# A minibinder against UPF0145 protein lp_2083

Target, UPF0145 protein lp_2083 from Lactobacillales: MTQLLVTTTENIPGHPYEVIGEVFGLTTQSKNLVRNIGAGLKGLVGGEIKDYTKMLEESRDVAVNRLRDNASAMGADAVVMMRFDTGSISQDMQSVAAYGTAVRFITEDLTTDNA

Starting binder, 87 residues: SKEIIKKVIEKVKEVTGNENITKYAKSVIKEAKKTKDKEKILQLLHDLLSAIKASGPSMRQRLRLINMLAVAFGVDPQELANYIRNQ

A model of the two together, with the target as the first chain:
Amino acid sequence: MTQLLVTTTENIPGHPYEVIGEVFGLTTQSKNLVRNIGAGLKGLVGGEIKDYTKMLEESRDVAVNRLRDNASAMGADAVVMMRFDTGSISQDMQSVAAYGTAVRFITEDLTTDNA
Amino acid sequence: SKEIIKKVIEKVKEVTGNENITKYAKSVIKEAKKTKDKEKILQLLHDLLSAIKASGPSMRQRLRLINMLAVAFGVDPQELANYIRNQ
Repeated sequence: MTQLLVTTTENIPGHPYEVIGEVFGLTTQSKNLVRNIGAGLKGLVGGEIKDYTKMLEESRDVAVNRLRDNASAMGADAVVMMRFDTGSISQDMQSVAAYGTAVRFITEDLTTDNA
Repeated sequence: SKEIIKKVIEKVKEVTGNENITKYAKSVIKEAKKTKDKEKILQLLHDLLSAIKASGPSMRQRLRLINMLAVAFGVDPQELANYIRNQ
């Protein structure tokens, strides 16, 4: 199965499109888990740094997959100009969002002949 | 909690620069806290977010606020986002 294309660029070569609208996917991340991993890094080798990196990557993957689901529900063929927004919600929680523009591909040749 | 509500209000003020929208946010939050009916909560949050959107902020400026409101009221952030999209 081909996943719906998500790109940070404005254009998709070979695929002119019409804009459907704005789209986003949201998730949250616990700061307590992140702080606990960070607090242990001084005495640890490799493994916890990798686990911390994996946790960050998973949050972003969740947000992008939710963005794809929302774009698909709108009938989009792709999302362009995708960006992340991250930041604090509270002492304990961080916001992770992916957002962009949902588009539908057009393949129109405007050659018109009467039957 | 009280911390996240305080941060929501601060964020509305930051994003909109508008005392009247900020006062409206306080009113909506107070009303949403009076009920456990999820549909009513979602409608109240949608009404607030619509007013904020109409005041000028871009989608990017509003995304963190949507996530914060969802957390504040114990609603799945994606469920709130879907509700907003479908209105």

The site was a face of the target's β-sheet, with hydrophobic Phe24, Leu26, Ile89 and Tyr99 beside acidic Glu22 and Asp85. Binder helix 4 lay across it, helix 1 met the target around Ser90, and helix 5 reached toward the target's helical Arg66 and Asn70.

All structures and binding changes here were computed, not measured. Each variant was made from the reference, the best design up to that point, and compared with it. Mutations always refer to the binder.

## Helices 1 and 5 and their surroundings

Applied to the starting binder, p.Lys53Pro with p.Pro77Ile yielded a much looser predicted binder. Lys53 in helix 3 had only grazed target Glu22, while Pro77 in helix 5 had rested on target Leu26. The variant could not be placed on the target with confidence. A new proline may have disturbed helix 3, but the two effects were not separated.

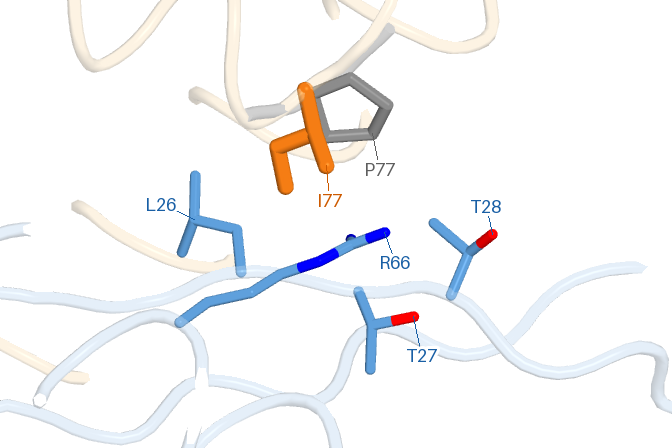
p.Pro77Ile overlaid on the earlier pose, with the old side chain gray, the new one orange, and target Leu26, Thr27, Thr28 and Arg66 blue. Only one of the repeated predictions is pictured each time, with dashes for its possible hydrogen bonds; a bond that most other predictions lack is treated as absent in the text.

The p.Ala81Tyr variant was predicted to bind about as strongly as the reference. Ala81 in helix 5 had packed against target Phe24. Tyrosine kept that contact, reached target Leu26 and Asn70, and hydrogen-bonded to the Phe24 backbone. The large ring fitted, but its extra contacts brought no evident benefit.

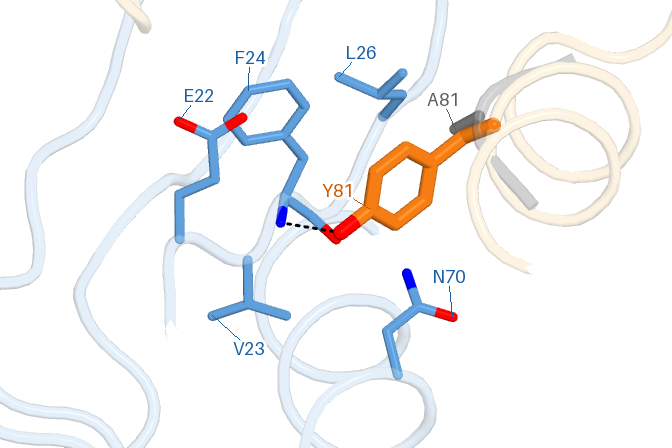
p.Ala81Tyr with target Phe24, Leu26 and Asn70.

Together, p.Arg64Gln and p.Asp76Glu had little effect on modelled binding. Arg64 in helix 4 had formed a salt bridge with target Asp85 and a hydrogen bond to the target's Thr86 backbone. Glutamine bonded to the Ser88 backbone instead, and binder Arg60 took over the salt bridge, which may have compensated. Glu76, in a loop, made no lasting contact.

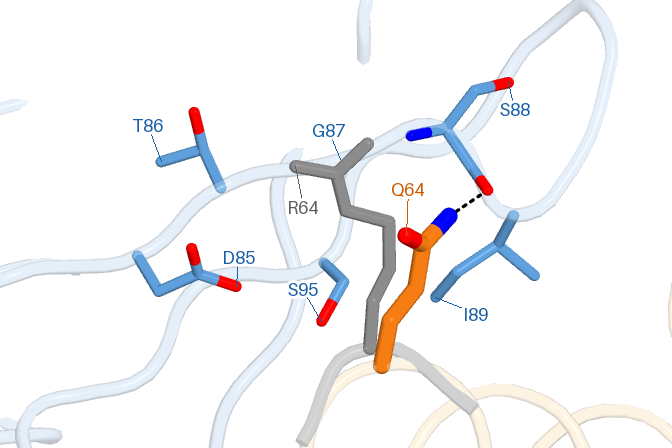
p.Arg64Gln with target Asp85, Thr86, Gly87 and Ser88.

With p.Ile4Tyr, the predicted interaction was essentially undisturbed. Ile4 in helix 1 had leaned on target Ile89, whereas tyrosine lay against target Ser90. Binder Glu3 and Lys7 lost their contacts with target Gln91 and Ser90, respectively, suggesting that this edge tolerated rearrangement.

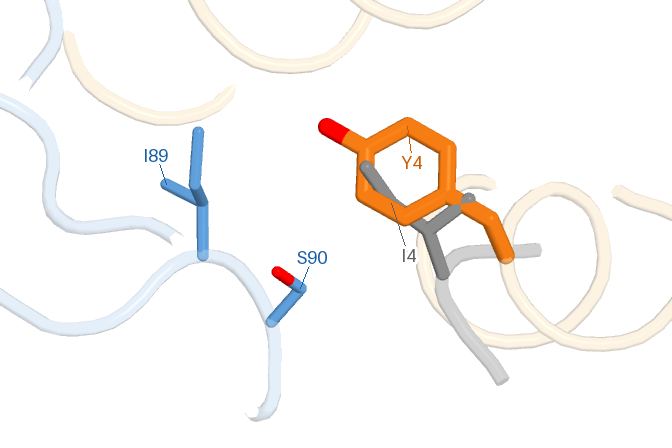
p.Ile4Tyr with target Ile89 and Ser90.

Grafting p.Asp76Glu alone onto the reference left its computed grip about the same. Asp76 had only brushed target Arg66, and the longer glutamate found no steady partner despite its complementary charge.

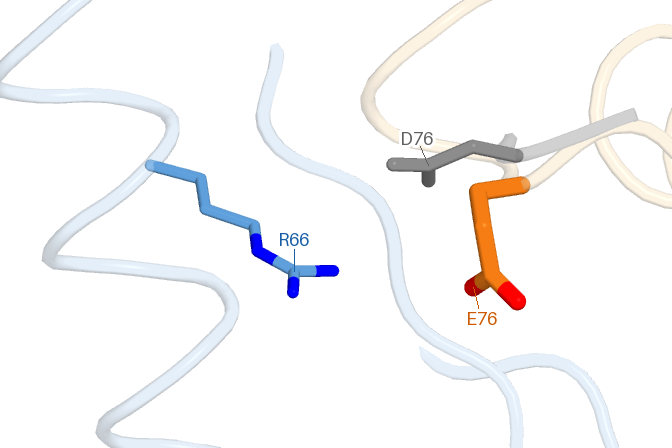
p.Asp76Glu with target Arg66.

Next came p.Lys7Leu with p.Lys53His: a better predicted binder. Leu7 in helix 1 packed on target Ser90 as lysine had, and His53 gave up a faint contact with target Glu22. Elsewhere, binder Arg60 gained a salt bridge with target Asp85, and binder Asn67 a hydrogen bond to the target's Val96 backbone. Helix 4 may have seated better, though neither mutation could be credited alone. Both were carried forward in the new reference.

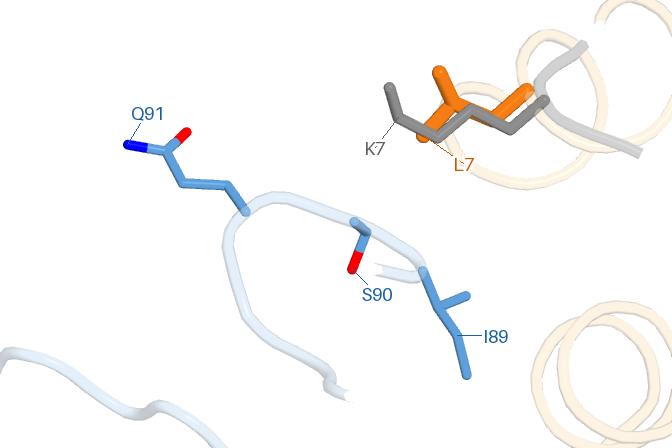
p.Lys7Leu with target Ile89, Ser90 and Gln91.

## Helix 4 across the sheet

Applied to this binder, p.Asn67Gln gave a far looser complex in the prediction. Asn67 had hydrogen-bonded to target Ser95 and to the backbone of target Thr27 and Val96. Glutamine kept the Ser95 and Thr27 bonds but lost Val96, while binder Leu63 and Ile66 came away from target Ala97 and Leu26, respectively. The extra methylene probably kept the helix from sitting snugly.

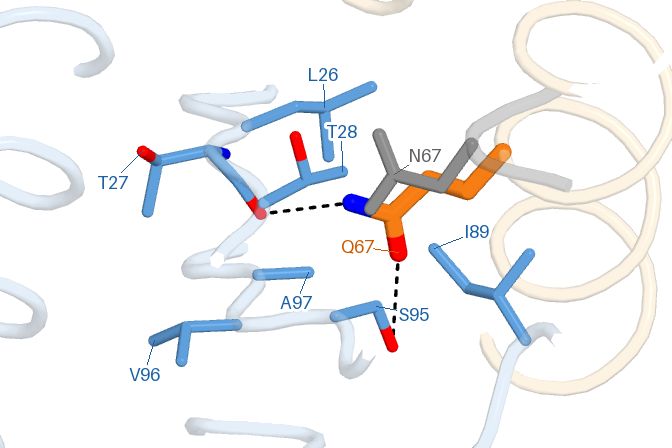
p.Asn67Gln with target Leu26, Thr27, Ser95 and Val96.

The variant carrying p.Leu7Thr and p.Arg60Val was predicted to bind less strongly than the reference. Thr7 lost leucine's packing on target Ser90 and only skimmed target Ile89. Val60 still touched target Asp85 and Tyr99 but could not form arginine's salt bridge. Either loss could have been responsible.

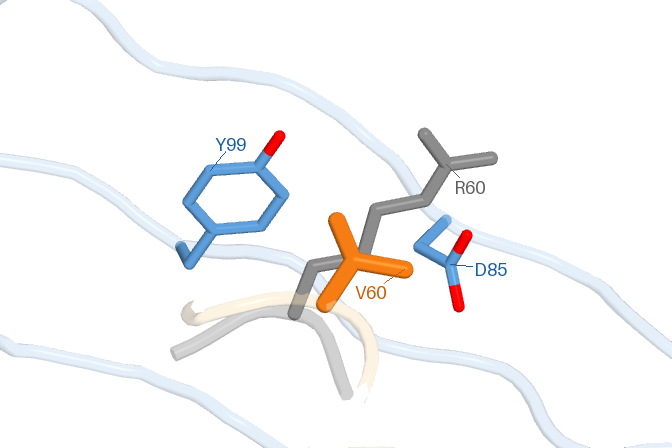
p.Arg60Val with target Asp85 and Tyr99.

The mutation p.Leu63Gln weakened modelled binding. Leu63 had filled a hydrophobic patch made by target Phe24, Leu26, Ala97 and Tyr99. Glutamine hydrogen-bonded to target Asp85 but left Leu26 and Ala97, and binder Asn67 lost its bonds to target Ser95 and Val96. The new polar contact apparently did not repay those losses.

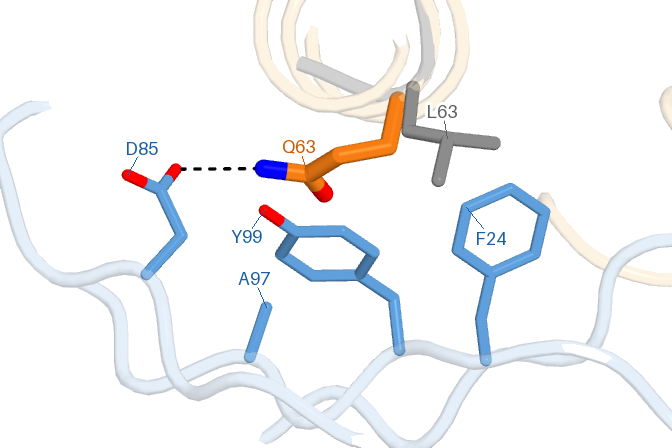
p.Leu63Gln with target Phe24, Asp85, Ala97 and Tyr99, the old binder overlaid on the new pose.

Due to p.Arg64Ser, the predicted interaction was severely undermined. Arginine had engaged target Asp85, Thr86 and Gly87, whereas the serine variant had no reliable pose. Serine was probably too short to reach that strand, as glutamine had managed to do.

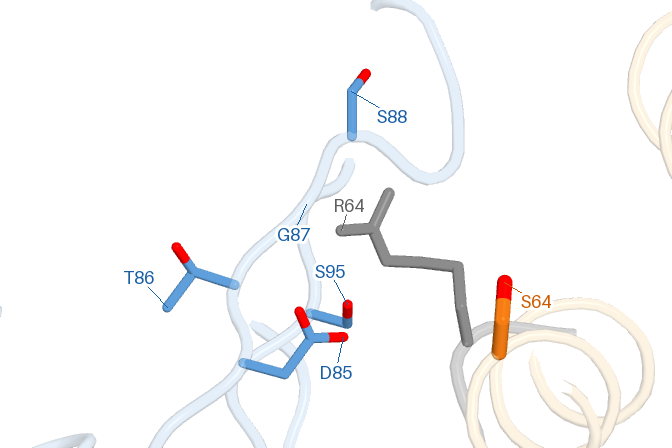
p.Arg64Ser with target Asp85, Thr86 and Gly87.

Grafting p.Leu63His and p.Ala81Ile onto the reference left its expected grip roughly unchanged. Like glutamine at this position, histidine hydrogen-bonded to target Asp85, but its ring stayed against target Leu26 and Ala97 as well as Phe24. Ile81 packed on target Leu26 in place of Phe24. Keeping the patch covered may have made a polar residue acceptable at 63, although a contribution from Ile81 could not be excluded.

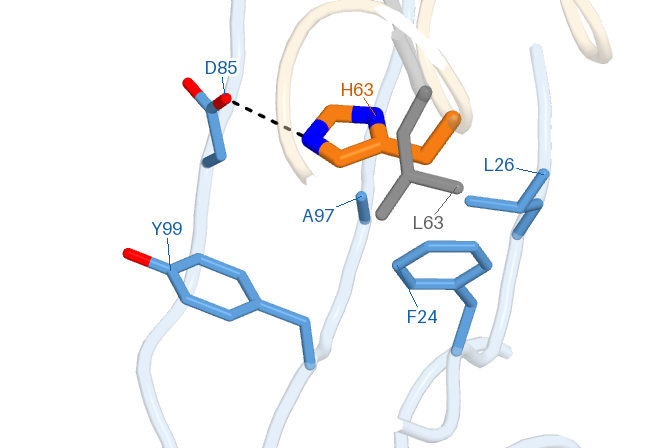
p.Leu63His with target Phe24, Leu26, Asp85 and Ala97.

For p.Arg64Lys, there was no appreciable change in predicted binding. Lysine gave up arginine's links to target Asp85 and Thr86, bonded to the target's Ser88 backbone and packed on target Ile89 and Ser95. As with glutamine, a long hydrogen-bond donor seemed sufficient, even without the salt bridge.

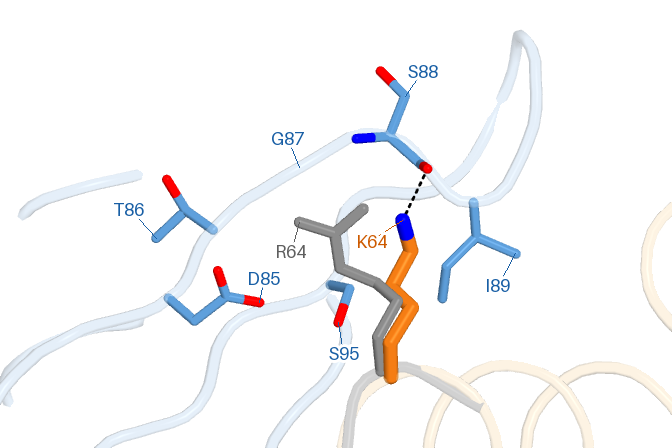
p.Arg64Lys with target Asp85, Thr86, Ser88, Ile89 and Ser95.

Applied to the reference, p.Met59Leu yielded a tighter predicted binder. Met59 had lain against target Glu22, Phe24 and Tyr99, and leucine kept only Glu22 and Tyr99. A salt bridge between binder Asp76 and target Arg66 also disappeared. The contacts did not explain the gain, though leucine's lower flexibility may have helped. This variant became the reference.

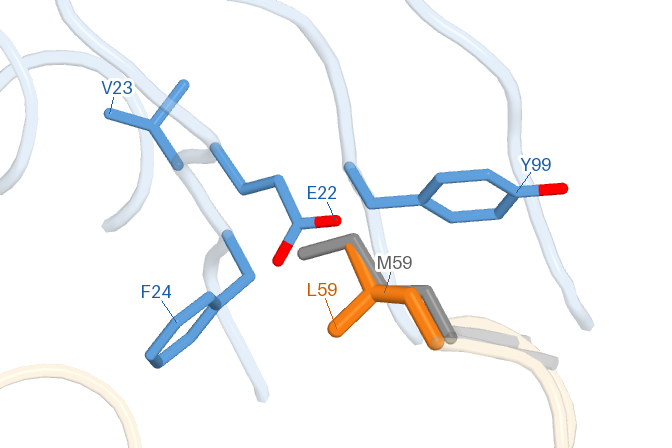
p.Met59Leu with target Glu22, Phe24 and Tyr99.

## Helices 4 and 5 at the central strands

The variant combining p.Asn67Gln and p.Ile84Val was computed to bind less strongly than the reference. This time glutamine retained all of asparagine's hydrogen-bond partners, yet binder Leu63 and Ile66 again lost target Ala97 and Leu26. In helix 5, the shorter Val84 dropped isoleucine's contact with target Phe24. Lost packing at either position could have contributed.

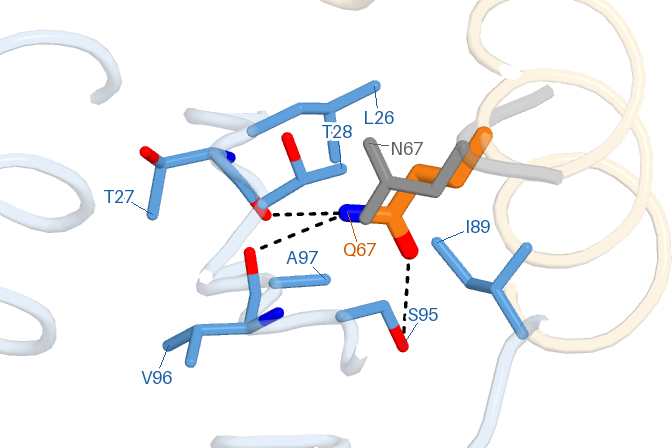
p.Asn67Gln with target Leu26, Thr27, Ser95, Val96 and Ala97.

Together, p.Glu3Asn and p.Arg64Glu greatly weakened predicted binding. Binder position 3 was marginal before and after. Glu64 lost arginine's interactions and merely grazed target Ser88, while binder Asn67 lost its hydrogen bonds to the sheet. Position 64 was the likelier cause, since glutamate cannot donate a hydrogen bond to a backbone carbonyl and carries the same charge as target Asp85.

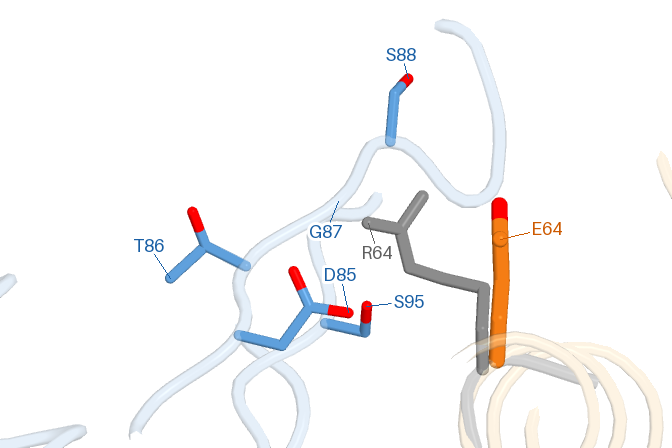
p.Arg64Glu with target Asp85, Thr86, Gly87 and Ser88.

Due to p.Asn67Leu, the modelled interaction was sharply undermined. Leucine packed on target Leu26, Ile89 and Ser95 but could make none of asparagine's hydrogen bonds. The same neighbouring packing by binder Leu63 and Ile66 was lost as with glutamine. The pocket appeared to need both a compact shape and a polar tip.

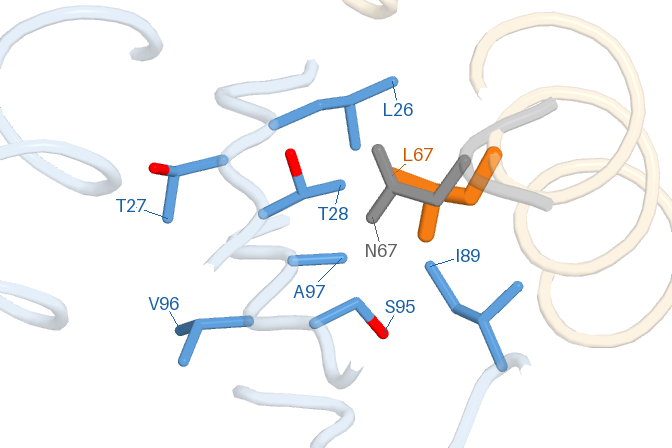
p.Asn67Leu with target Leu26, Thr27, Ile89, Ser95 and Val96.

Grafting p.Arg64Ile and p.Ile84Ala onto the reference loosened its predicted grip considerably. Ile64 made only glancing contact with target Gly87, Ser88 and Ser95, and Ala84 no longer reached target Phe24. The result fitted a need for a long donor at 64, although the truncation at 84 may have shared the cost.

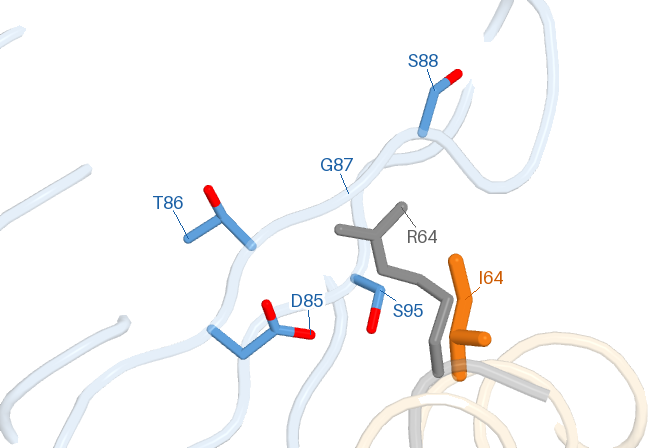
p.Arg64Ile with target Asp85, Gly87, Ser88 and Ser95.

On the current reference, p.Asn67Gln alone gave a much worse predicted binder. The hydrogen bonds to target Thr27, Ser95 and Val96 survived, but binder Leu63, Ile66 and Val71 lost their packing on target Ala97, Leu26 and Thr28, respectively. Having the same bonding partners apparently could not make up for a side chain that displaced its neighbours.

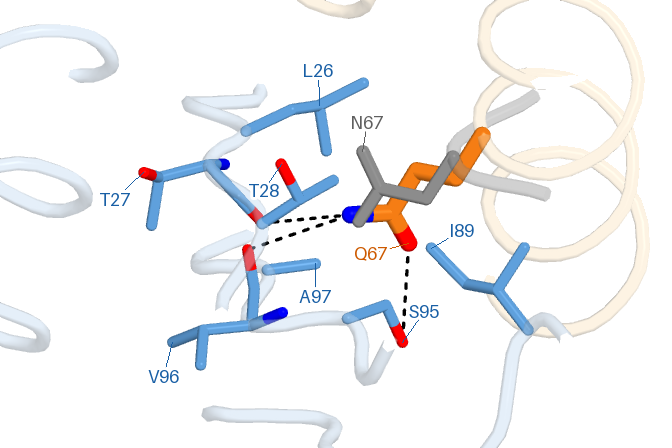
p.Asn67Gln with target Leu26, Thr27, Thr28, Ser95, Val96 and Ala97.

Applied to the reference, p.Ala81Gly yielded a far tighter predicted binder. Glycine scarcely touched target Phe24, where alanine had packed. However, binder Gln78 gained contact with target Arg66, and binder Asn82 hydrogen-bonded to target Asn70. Removing the methyl group may have let helix 5 settle closer. That explanation was incomplete, since bulky residues at 81 had been tolerated and both new contacts had also appeared in the preceding variant. The mutation was kept.

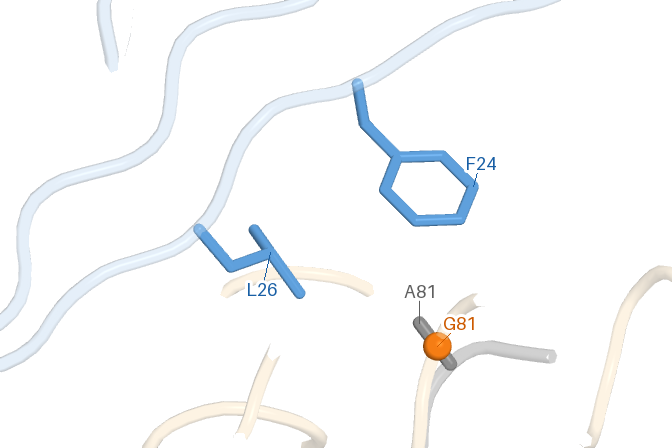
p.Ala81Gly with target Phe24 and Leu26.

## The whole interface

The best design carried p.Lys7Leu, p.Lys53His, p.Met59Leu and p.Ala81Gly. It had a confidently modelled interface and was predicted to bind far better than the starting binder.

Final binder: SKEIIKLVIEKVKEVTGNENITKYAKSVIKEAKKTKDKEKILQLLHDLLSAIHASGPSLRQRLRLINMLAVAFGVDPQELGNYIRNQ

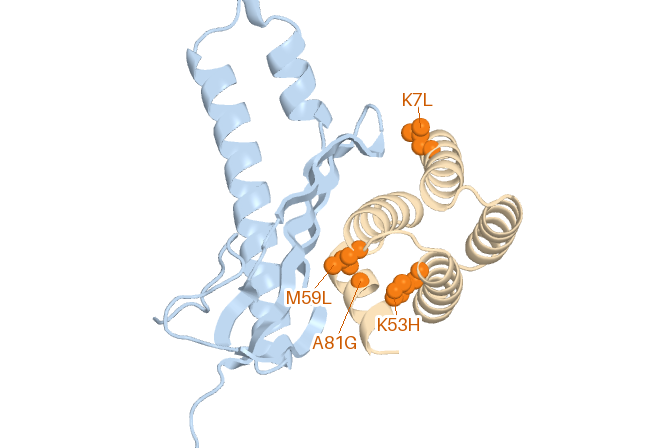
The final complex, with the target pale blue, the binder pale orange and the side chains that differ from the start as orange spheres.

The predictions favored a binder whose helix 4 sat closely on the target's sheet. Binder position 67 was best served by asparagine, bonded to target Thr27, Ser95 and Val96. Position 64 called for a long hydrogen-bond donor able to reach the target strand from Asp85 to Ser88, with arginine, lysine and, in a paired variant, glutamine all serving. Position 63 suited a side chain that covered the hydrophobic patch around target Phe24 and Leu26, as leucine did. Binder Arg60 and Arg62 complemented target Asp85 and Glu22, though neither was tested alone.

Around that core, the predictions preferred leucine at binder position 59 and glycine at 81, with polar helix 5 residues meeting target Arg66 and Asn70. Leu7 and His53 were supported only as a pair, and the changes tried at 4 and 76 made little difference.

The choices to avoid, according to the predictions, were glutamine or leucine at binder position 67, glutamine at 63 and serine at 64. Paired variants also cast doubt on acidic or β-branched residues at 64, smaller residues at 84, Thr7 with Val60, and Pro53 with Ile77.